Target: Protein ApaG, from Bacteria (the sequence may be one domain of it): MHTTDSQPSARPDTPPDIEVIAVPTFLAQHSDVTQNRFVFAYSITLHNRGHEAARLLERHWIITHADGQTEVVRGPGVVGEQPLLEPGASYTYSSGAVIPTPVGTMHGDYLFVRANGERFTVPIPSFTLSIPRVLH

Starting design, an antibody Fv with each chain numbered sequentially (VH, then VL): VH: EVQLQESGPSLVKPSQTLSLTCSVTGDSIAANYWSWIRKFPGNKLEYMGYILFDGITMYHPSLKSRISITRDTSKNQHYLQLSSVTTEDTATYYCANDELEYWGEGTLVTVSA VL: DIVLTQSPATLSVTPGDSVSLSCRASQSVDNFLHWYQQKSHESPRLLIKYATESVSGIPSRFSGSGSGTDFTLSINSVETEDFGMYFCQQDKKFPWTFGGGTKLEIK

Modelled complex:
Amino acid sequence: MHTTDSQPSARPDTPPDIEVIAVPTFLAQHSDVTQNRFVFAYSITLHNRGHEAARLLERHWIITHADGQTEVVRGPGVVGEQPLLEPGASYTYSSGAVIPTPVGTMHGDYLFVRANGERFTVPIPSFTLSIPRVLH
Amino acid sequence: EVQLQESGPSLVKPSQTLSLTCSVTGDSIAANYWSWIRKFPGNKLEYMGYILFDGITMYHPSLKSRISITRDTSKNQHYLQLSSVTTEDTATYYCANDELEYWGEGTLVTVSA
Amino acid sequence: DIVLTQSPATLSVTPGDSVSLSCRASQSVDNFLHWYQQKSHESPRLLIKYATESVSGIPSRFSGSGSGTDFTLSINSVETEDFGMYFCQQDKKFPWTFGGGTKLEIK
């Protein structure tokens, strides 16, 4: 029973117009475990499944470390770009995150705008940043 | 740090074109979008429009027939032109960045016969 | 156009008081509501973005709450430098609009 879980922001049977796929990778060669420095790359694919073009304006990330501390990153664009996604188009970029724990999570949203000036957000599903278990 | 500075004439006659320059330092106008806002006597603020990094513009509907926002990325400047001005266009004009976090100092433009 | 109605129009307080300023939107703007301070002869200064998010360099006594149509800017223990005009601004739907402002003045 979820009477206290009062307001999901979106219905499960209505997919977002813009699909977000995130693929993280641990970068062992850029990390320093002795200094608690864990470097990850993540590849983001944005796919416009809608019938209207939309332009990405801002990114908003919430990064949670295994110790429970959080970092918030908000800024214009992604990798210096604010791509226009035509209907059916995809845009893929890569970026990085450095966290002080071997495990963490990322989630957030992207801010988009339509040609008529209406703004909307697209959630980024939570994904895990984790070192491979075999790296003892 | 992003800094913005408006420049242009402070007095314009009715029916003329108001032309202002916004000079940006500390960030490139080849990214994001850049805004013009004005504040009328009596503290009424109006968002006039923006120009995206790729040159696409969005204008307040009431100004669409008279407004032009342009840019020169080599000078890191963007420009406001407002044609056919009347005394109702007397205001302090500001430029600002995309989040409206950094504003220029503002320039008072008086339209007087 | 989305109309933002701010109340009260003027708020007279003594330094040290805690106050709340209201902004009501004519239709939902989700969290696309931002708060600005403007003192005499100065440019607007962003205080709170996206209804509740802090802005770097802004004192922690400023906080924002609300979503949809009803928004509040709170100032905990007003200081003398806080007197001036406060505006809300929406960027959910173009044209983007500002509220009429609340003047915060010394009692």

Every structure and outcome below is computed, recording how a structure prediction model sees the interface and not what a laboratory has measured.

## VH Asn32Leu with VL Phe32Tyr

The first candidate carries two replacements in the starting design. VH Asn32, in CDR-H1, lies against target Pro76, and its backbone hydrogen-bonds to target Gln82. VL Phe32, in CDR-L1, rests on target Leu111, Arg119 and Phe120. Should the binder carry both replacements, its affinity for the target is predicted to fall by a large margin, so the starting design remains the current lead. Neither new side chain is placed dependably. The tyrosine hydroxyl may sit poorly beside nonpolar Leu111 and Phe120, but the pair does not show which replacement does the harm.

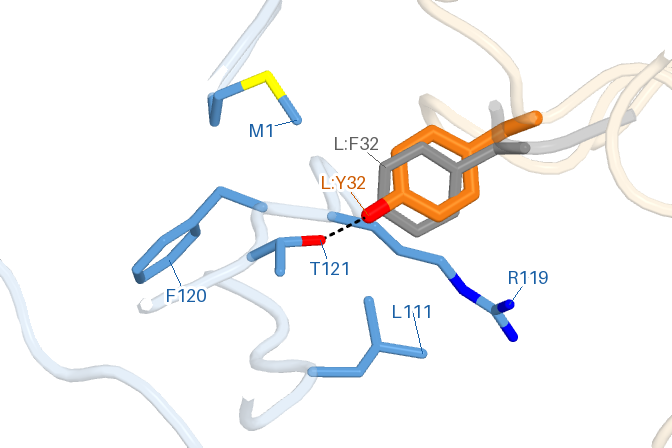
VL Phe32Tyr near target Leu111, Arg119 and Phe120, with the old side chain in gray, the new one in orange and the target's residues in blue. In every panel, a dashed line is a polar contact in that particular model; the discussion ignores those that don't recur across predictions.

## VH Asn32Leu with VL Phe94Trp

VH Asn32Leu returns, now beside a replacement in CDR-L3, where VL Phe94 covers target Gly117. Per the run, the combination appears to compromise predicted binding, plainly though not drastically, and the starting design stays in the lead. Again the model settles on no reliable position for either new residue. Leucine could in principle still lie against Pro76, so the known contacts do not explain the loss.

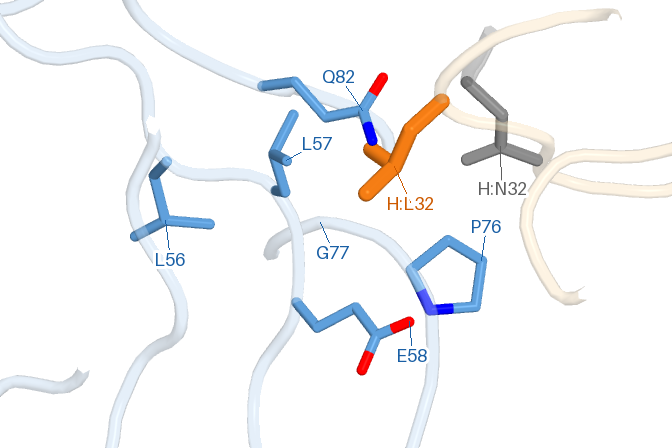
VH Asn32Leu, laid onto the earlier design's pose, near target Pro76 and Gln82.

## VL Phe94Trp

This candidate tests the CDR-L3 replacement alone, exchanging the phenylalanine over target Gly117 for a larger aromatic residue. The binder bearing VL Phe94Trp is predicted to engage the target less tightly than the current lead does, a plain loss, and the starting design is kept. The tryptophan has no trustworthy placement. Its extra bulk may be hard to accommodate in this particular design, an inference that need not hold once the surroundings change.

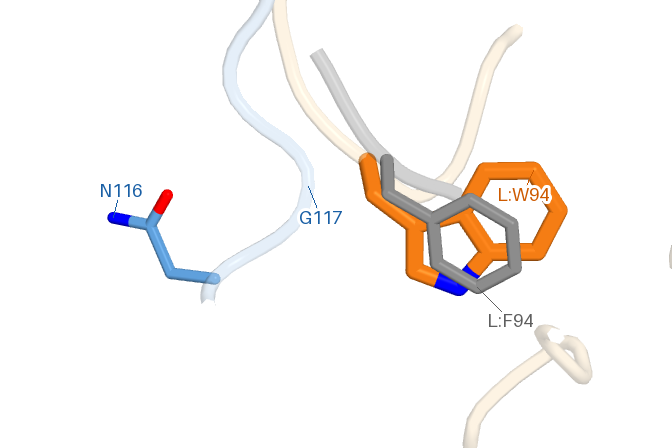
VL Phe94Trp near target Asn116 and Gly117.

## VL Phe32Tyr with VL Phe94Pro

Both replacements fall in VL. Phe32 contacts target Leu111, Arg119 and Phe120, while Phe94 contacts target Gly117. For the binder carrying the two together, the predicted association with the target is strongly disfavored relative to the current lead, which is still the starting design. The modelled contacts of both residues become uncertain. Proline removes an aromatic ring and tyrosine adds a polar group, and either change could contribute.

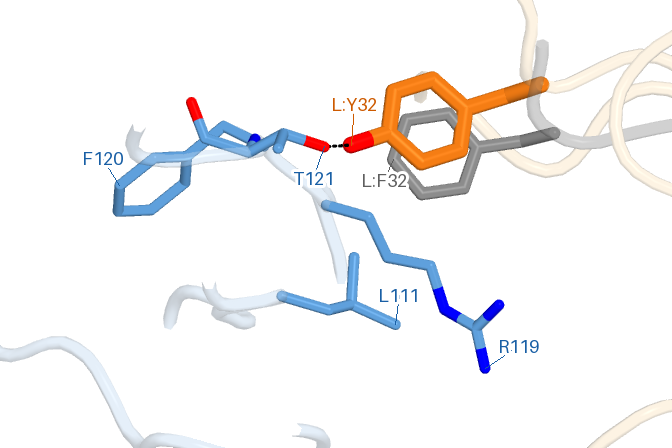
VL Phe32Tyr near target Leu111, Arg119, Phe120 and Thr121.

## VH Asp54Val with VL Phe32Tyr and VL Tyr50Ile

Three contacts change at once. VH Asp54, in CDR-H2, forms a salt bridge with target Arg55. VL Phe32 packs against Leu111, Arg119 and Phe120 of the target. VL Tyr50, in CDR-L2, hydrogen-bonds to target Glu58 and lies against target Arg74. Of the two, the current lead and the triple variant, the better predicted binder is the current lead, by a wide margin. No new side chain is positioned with confidence. Valine cannot replace aspartate's charge, nor isoleucine tyrosine's hydroxyl, but the separate costs cannot be told apart.

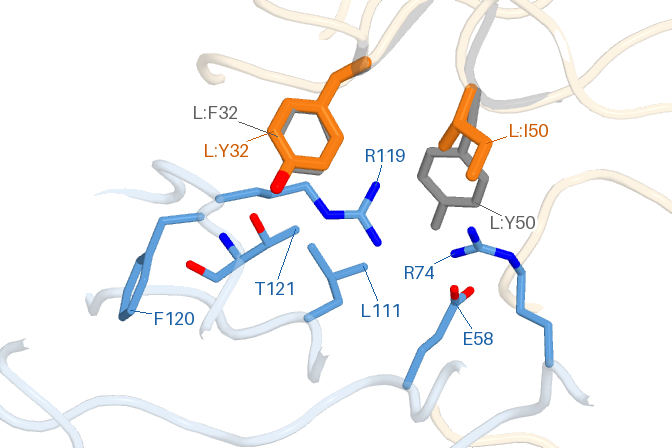
VL Phe32Tyr and Tyr50Ile, laid onto the earlier design's pose, near target Glu58, Arg74, Leu111 and Phe120.

## VL Trp96Phe

VL Trp96, in CDR-L3, packs on target Arg119, and here a smaller aromatic ring takes its place. The expectation is that Trp96Phe strengthens binding plainly, and this candidate becomes the current lead. Phe96 keeps the contact with Arg119. Elsewhere, VH Tyr33 gains a hydrogen bond to target Glu58 and VH Phe53 reaches target Pro76 and Gly77, while VL Tyr50 gives up its hydrogen bond to Glu58. The smaller ring may allow the two surfaces to settle together better.

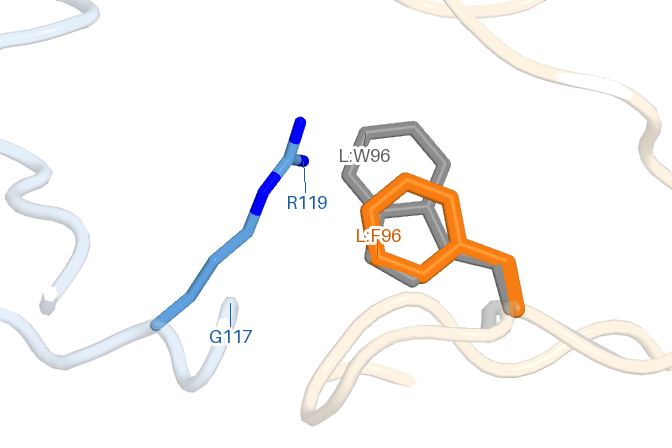
VL Trp96Phe near target Gly117 and Arg119, with the old binder laid onto the new pose.

## VH Leu52Ile with VL Tyr50Ser

VH Leu52, in CDR-H2, makes only slight contact with target Arg55, Leu57 and Gln82. VL Tyr50 still lies against target Arg74. Should the binder carry both replacements, its predicted affinity for the target will fall plainly, so the Phe96 design stays in the lead. Ile52 reproduces the slight contacts of leucine, whereas Ser50 has no stable contact. The hydrogen bonds from VH Tyr33 to Glu58 and from the VH Phe53 backbone to Gln82 also disappear. Serine's small size may explain the lost contact with Arg74, though the pair leaves the cause of the overall decline open.

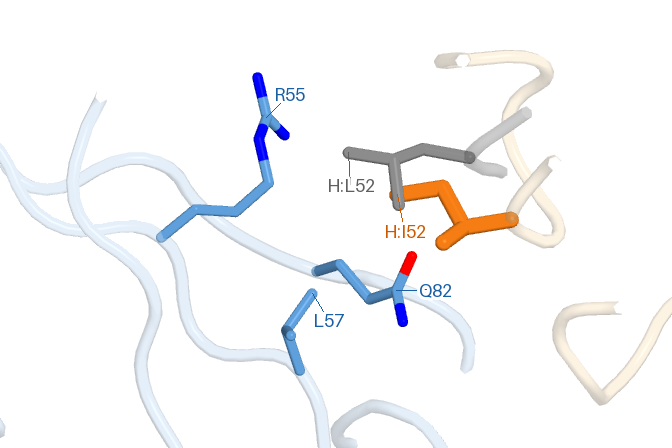
VH Leu52Ile near target Arg55, Leu57 and Gln82.

## VH Ala31Lys with VL Phe94Tyr

VH Ala31, in CDR-H1, only grazes target Pro76. VL Phe94 packs on target Gly117 and shares a backbone-to-backbone hydrogen bond with it. Per the run, the pair appears to be neutral for predicted binding, and the current lead is unchanged. Lys31 still only grazes Pro76. Tyr94 keeps its packing on Gly117 but loses the backbone hydrogen bond, and VH Tyr33 loses one to target Arg119. Retaining an aromatic ring at VL 94 may help limit the damage.

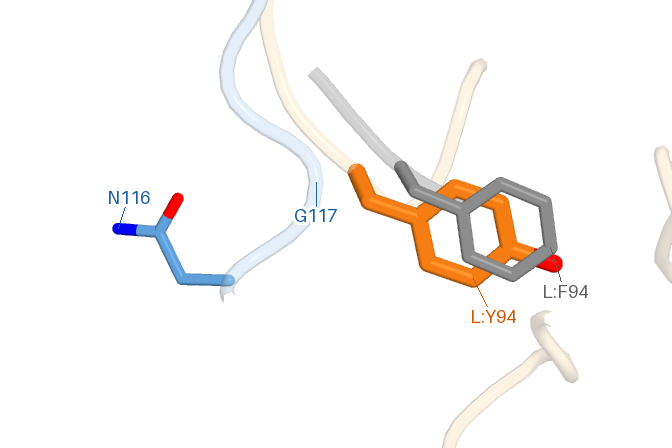
VL Phe94Tyr near target Asn116 and Gly117.

## VL Phe94Arg with VL Phe96Trp

Neighboring parts of CDR-L3 change together. Phe94 has the Gly117 contacts just described, and Phe96 lies on target Arg119; its replacement restores the tryptophan of the starting design. The binder bearing both is predicted to engage the target far less tightly than the current lead does, and it is set aside. Neither side chain has a dependable pose. Arginine brings positive charge into a region that already holds Arg119, a plausible source of repulsion, although the return of Trp96 may also contribute.

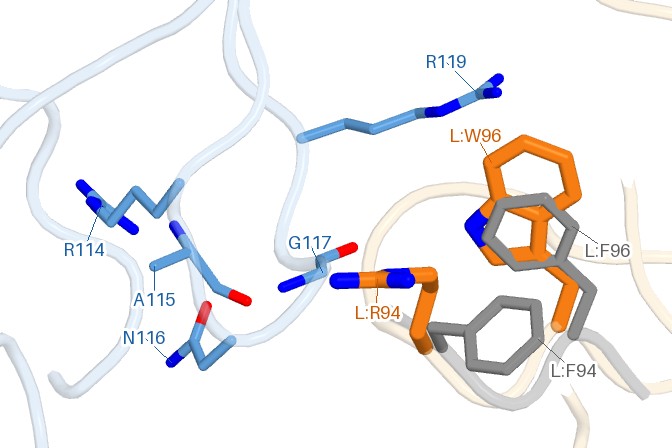
VL Phe94Arg and Phe96Trp, laid onto the earlier design's pose, near target Gly117 and Arg119.

## VL Lys92Ser

VL Lys92, in CDR-L3, is heavily engaged. It packs on target Glu118 and forms a salt bridge with it, its side chain hydrogen-bonds to the backbone of target Arg119, and the two backbones are hydrogen-bonded as well. For the binder carrying Lys92Ser, the predicted association is strongly disfavored relative to the current lead, which stands. The serine cannot be placed with confidence. Being short and uncharged, it cannot supply lysine's salt bridge to Glu118, the likeliest reason for so large a loss from one replacement.

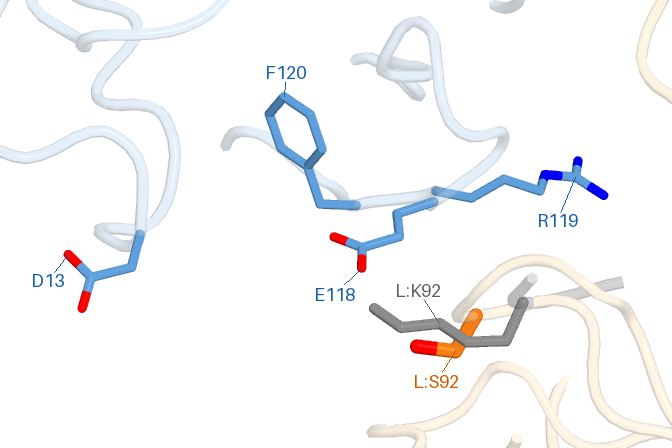
VL Lys92Ser near target Glu118 and Arg119.

## VH Asp98Glu with VL Phe32Asp

VH Asp98, in CDR-H3, sits near target Glu58, which has the same negative charge. VL Phe32 keeps its place on target Leu111, Arg119 and Phe120. Of the two, the current lead and this double variant, the better predicted binder is by far the current lead. Both new residues lack a reliable pose. Glutamate preserves the unfavorable charge near Glu58, while aspartate puts charge beside Leu111 and Phe120 in place of a nonpolar ring; the second change seems the more disruptive, but the test does not separate them.

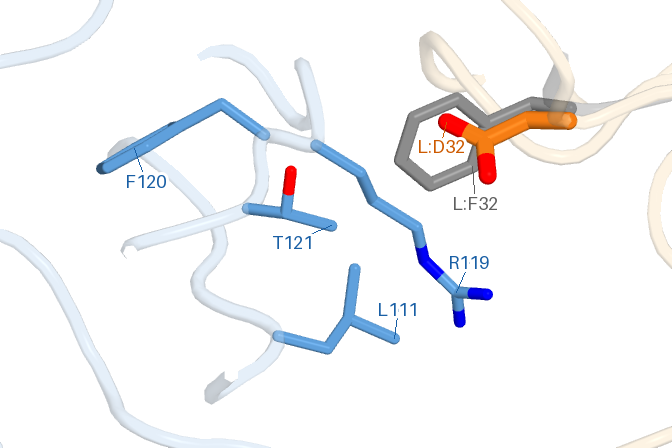
VL Phe32Asp, laid onto the earlier design's pose, near target Leu111, Arg119 and Phe120.

## VL Asp30Glu with VL Phe32Tyr and VL Asp91Asn

VL Asp30, in CDR-L1, has no steady contact with the target. Phe32 packs on target Leu111, Arg119 and Phe120, and Asp91, in CDR-L3, forms a salt bridge with Arg119. The expectation is that the three replacements together weaken binding severely, and the current lead is retained. None of the new side chains is placed securely. Asparagine lacks the charge needed for the salt bridge, but Phe32Tyr is present too, so the loss cannot be assigned to Asp91Asn.

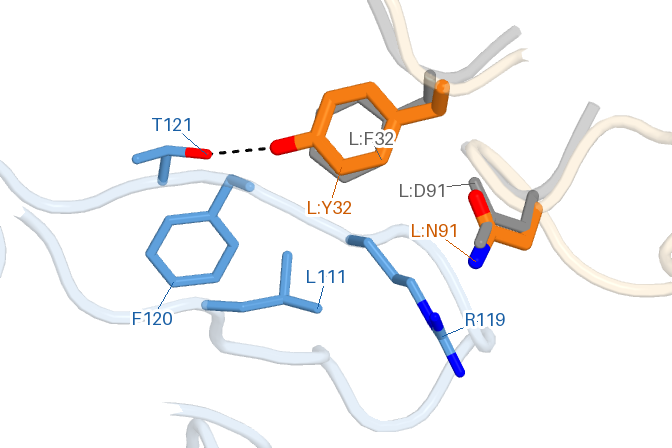
VL Phe32Tyr and Asp91Asn near target Leu111, Arg119 and Phe120.

## VL Phe32Tyr

The CDR-L1 replacement now stands alone, against the same target Leu111, Arg119 and Phe120. Should the binder carry it, its predicted affinity for the target will fall by a large margin, and the Phe96 design remains the lead. Tyr32 has no trustworthy pose. This isolates the effect: a single added hydroxyl is enough for a severe predicted loss, probably because it brings polarity to a contact that includes nonpolar Leu111 and Phe120.

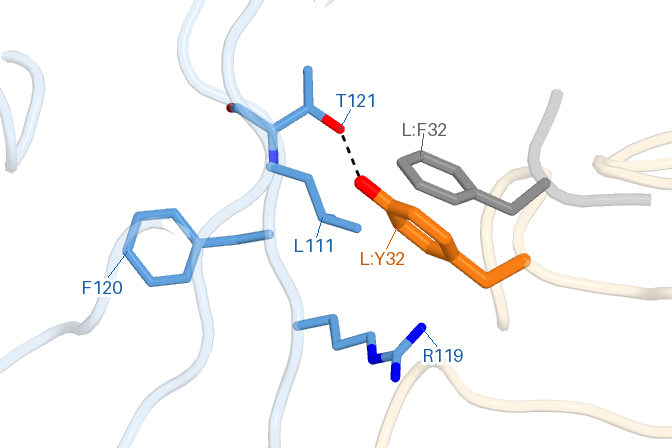
VL Phe32Tyr, as a single replacement, near target Leu111, Arg119 and Phe120.

## VH Ala31Asn with VH Glu99Ser and VL Asp30Glu

VH Ala31 grazes target Pro76, VH Glu99 in CDR-H3 sits near the like-charged target Glu58, and VL Asp30 has no steady contact. Per the run, the three together appear to boost predicted binding plainly, and they are carried forward as the new current lead. Asn31 still only grazes Pro76, and neither Ser99 nor Glu30 gains a steady contact. Relief of the repulsion between Glu99 and Glu58 is the most plausible reason, though the three effects are not separated.

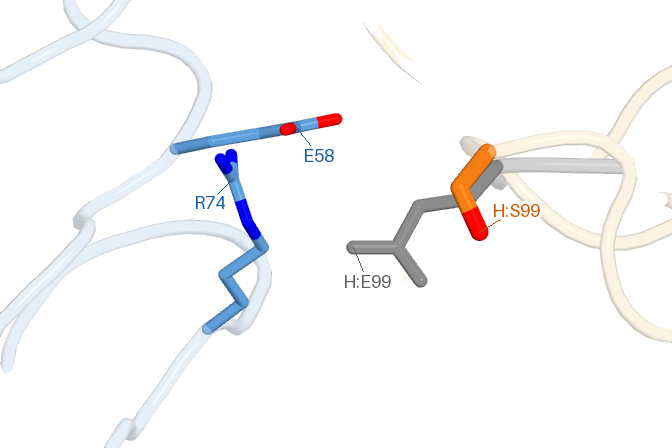
VH Glu99Ser near target Glu58 and Arg74.

## VH Tyr50Trp with VL Tyr50Thr

The two chains each change at their own position 50. VH Tyr50, in CDR-H2, touches target Arg119 only lightly, and VL Tyr50 lies on target Arg74. The binder bearing both is predicted to engage the target about as tightly as the current lead does, and the lead is kept. Trp50 packs on target Val113, VH Tyr33 on Leu57, and VH Met58 on Asn116 and Gly117. Against this, Thr50 has no steady contact and VL Phe94 loses its backbone hydrogen bond with Gly117. Gains and losses may roughly cancel.

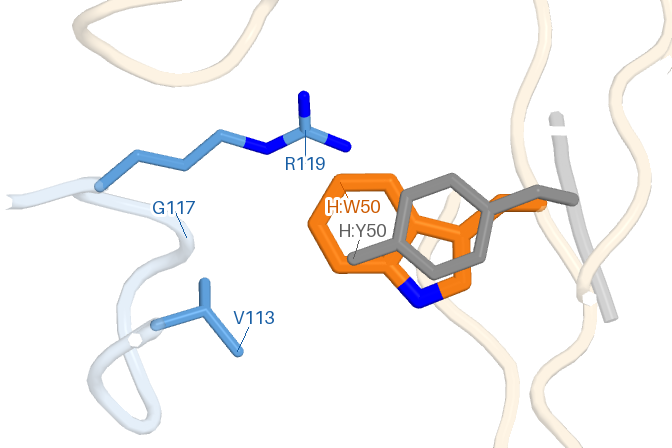
VH Tyr50Trp near target Val113, Gly117 and Arg119.

## VH Asn32Asp with VL Phe94Trp

VH Asn32 packs on target Pro76, and VL Phe94 shares a backbone hydrogen bond with target Gly117. The tryptophan tried earlier thus returns in a changed design with a new partner. For the binder carrying both, the predicted association is plainly favored over the current lead, and the pair is carried forward. Asp32 stays on Pro76 and Trp94 packs on Gly117, although VH Tyr33 loses its hydrogen bond to Arg119. The broad aromatic ring may now cover Gly117 well, but the contacts do not show why the outcome differs from before.

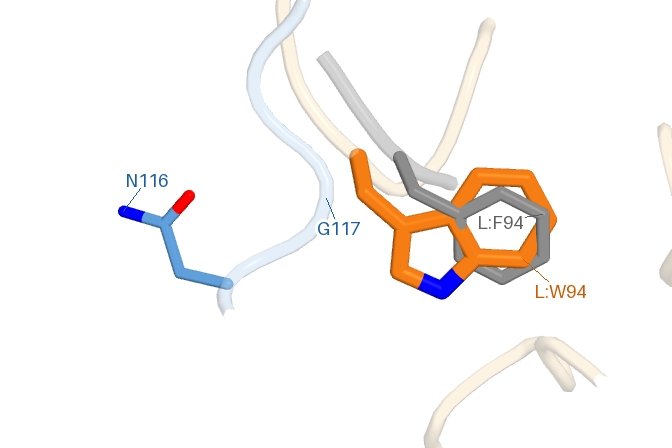
VL Phe94Trp near target Asn116 and Gly117.

## VH Asp98Gly with VH Ser99Ala

Both replacements lie in CDR-H3. Asp98 still faces the like charge of target Glu58, and Ser99 has no steady contact. Of the two, the current lead and this variant, the better predicted binder is plainly the variant, which takes over the lead. Gly98 makes no steady contact and Ala99 only grazes Glu58. Removing the last acidic side chain close to Glu58 probably eases repulsion, though the share owed to each replacement is unknown.

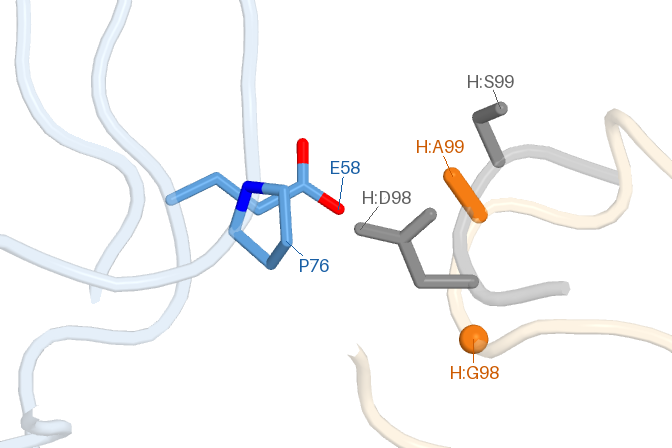
VH Asp98Gly and Ser99Ala near target Glu58 and Pro76.

This last candidate is the best overall, with a predicted improvement over the starting design that is large.

Final design (VH, then VL): VH: EVQLQESGPSLVKPSQTLSLTCSVTGDSIANDYWSWIRKFPGNKLEYMGYILFDGITMYHPSLKSRISITRDTSKNQHYLQLSSVTTEDTATYYCANGALEYWGEGTLVTVSA VL: DIVLTQSPATLSVTPGDSVSLSCRASQSVENFLHWYQQKSHESPRLLIKYATESVSGIPSRFSGSGSGTDFTLSINSVETEDFGMYFCQQDKKWPFTFGGGTKLEIK

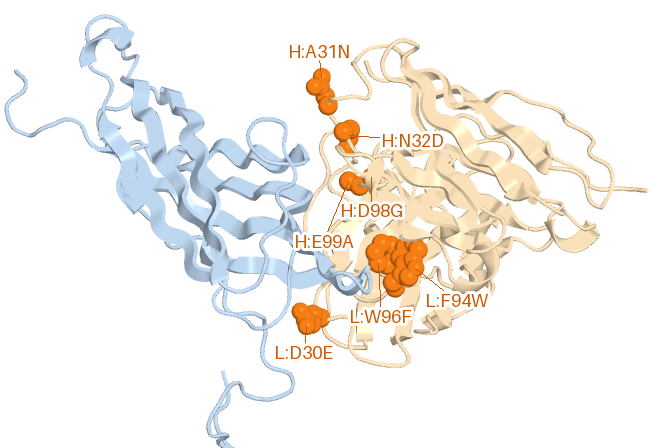
The whole final complex, with the target in pale blue, the binder in pale orange and the side chains that differ from the start as orange spheres.

## What this target asks of a binder

The predictions favor a VL built around two anchors. Position 32 needs a nonpolar aromatic side chain against Leu111, Arg119 and Phe120: phenylalanine serves, tyrosine alone is severely costly, and aspartate fares badly in combination. Position 92 needs a long, positively charged residue for Glu118, since serine alone is also severely costly. Position 96 favors phenylalanine over tryptophan on Arg119. Position 94 suits an aromatic residue over Gly117, but tryptophan depends on context, losing alone in the starting design and gaining later alongside VH Asn32Asp.

Charge should complement the target's. VL Asp91 pairs with Arg119, VL Glu53 with Arg74 and VH Asp54 with Arg55; these acids look worth keeping, although Glu53 is never varied and the other two change only in company. Near Glu58, by contrast, acidic residues at VH 98 and 99 are best avoided, and small uncharged ones are favored, again on the evidence of combined replacements.

In the rest of VH, Phe53 spans Pro76 to Gln82 and Tyr33 contacts Glu58 and Pro76 in the final model. Both merit keeping, though neither is tested directly. VH 32 accepts aspartate against Pro76, while leucine appears only in a losing pair. VL Tyr50 lies on Arg74, yet its replacements give mixed results in combination, so its importance remains open.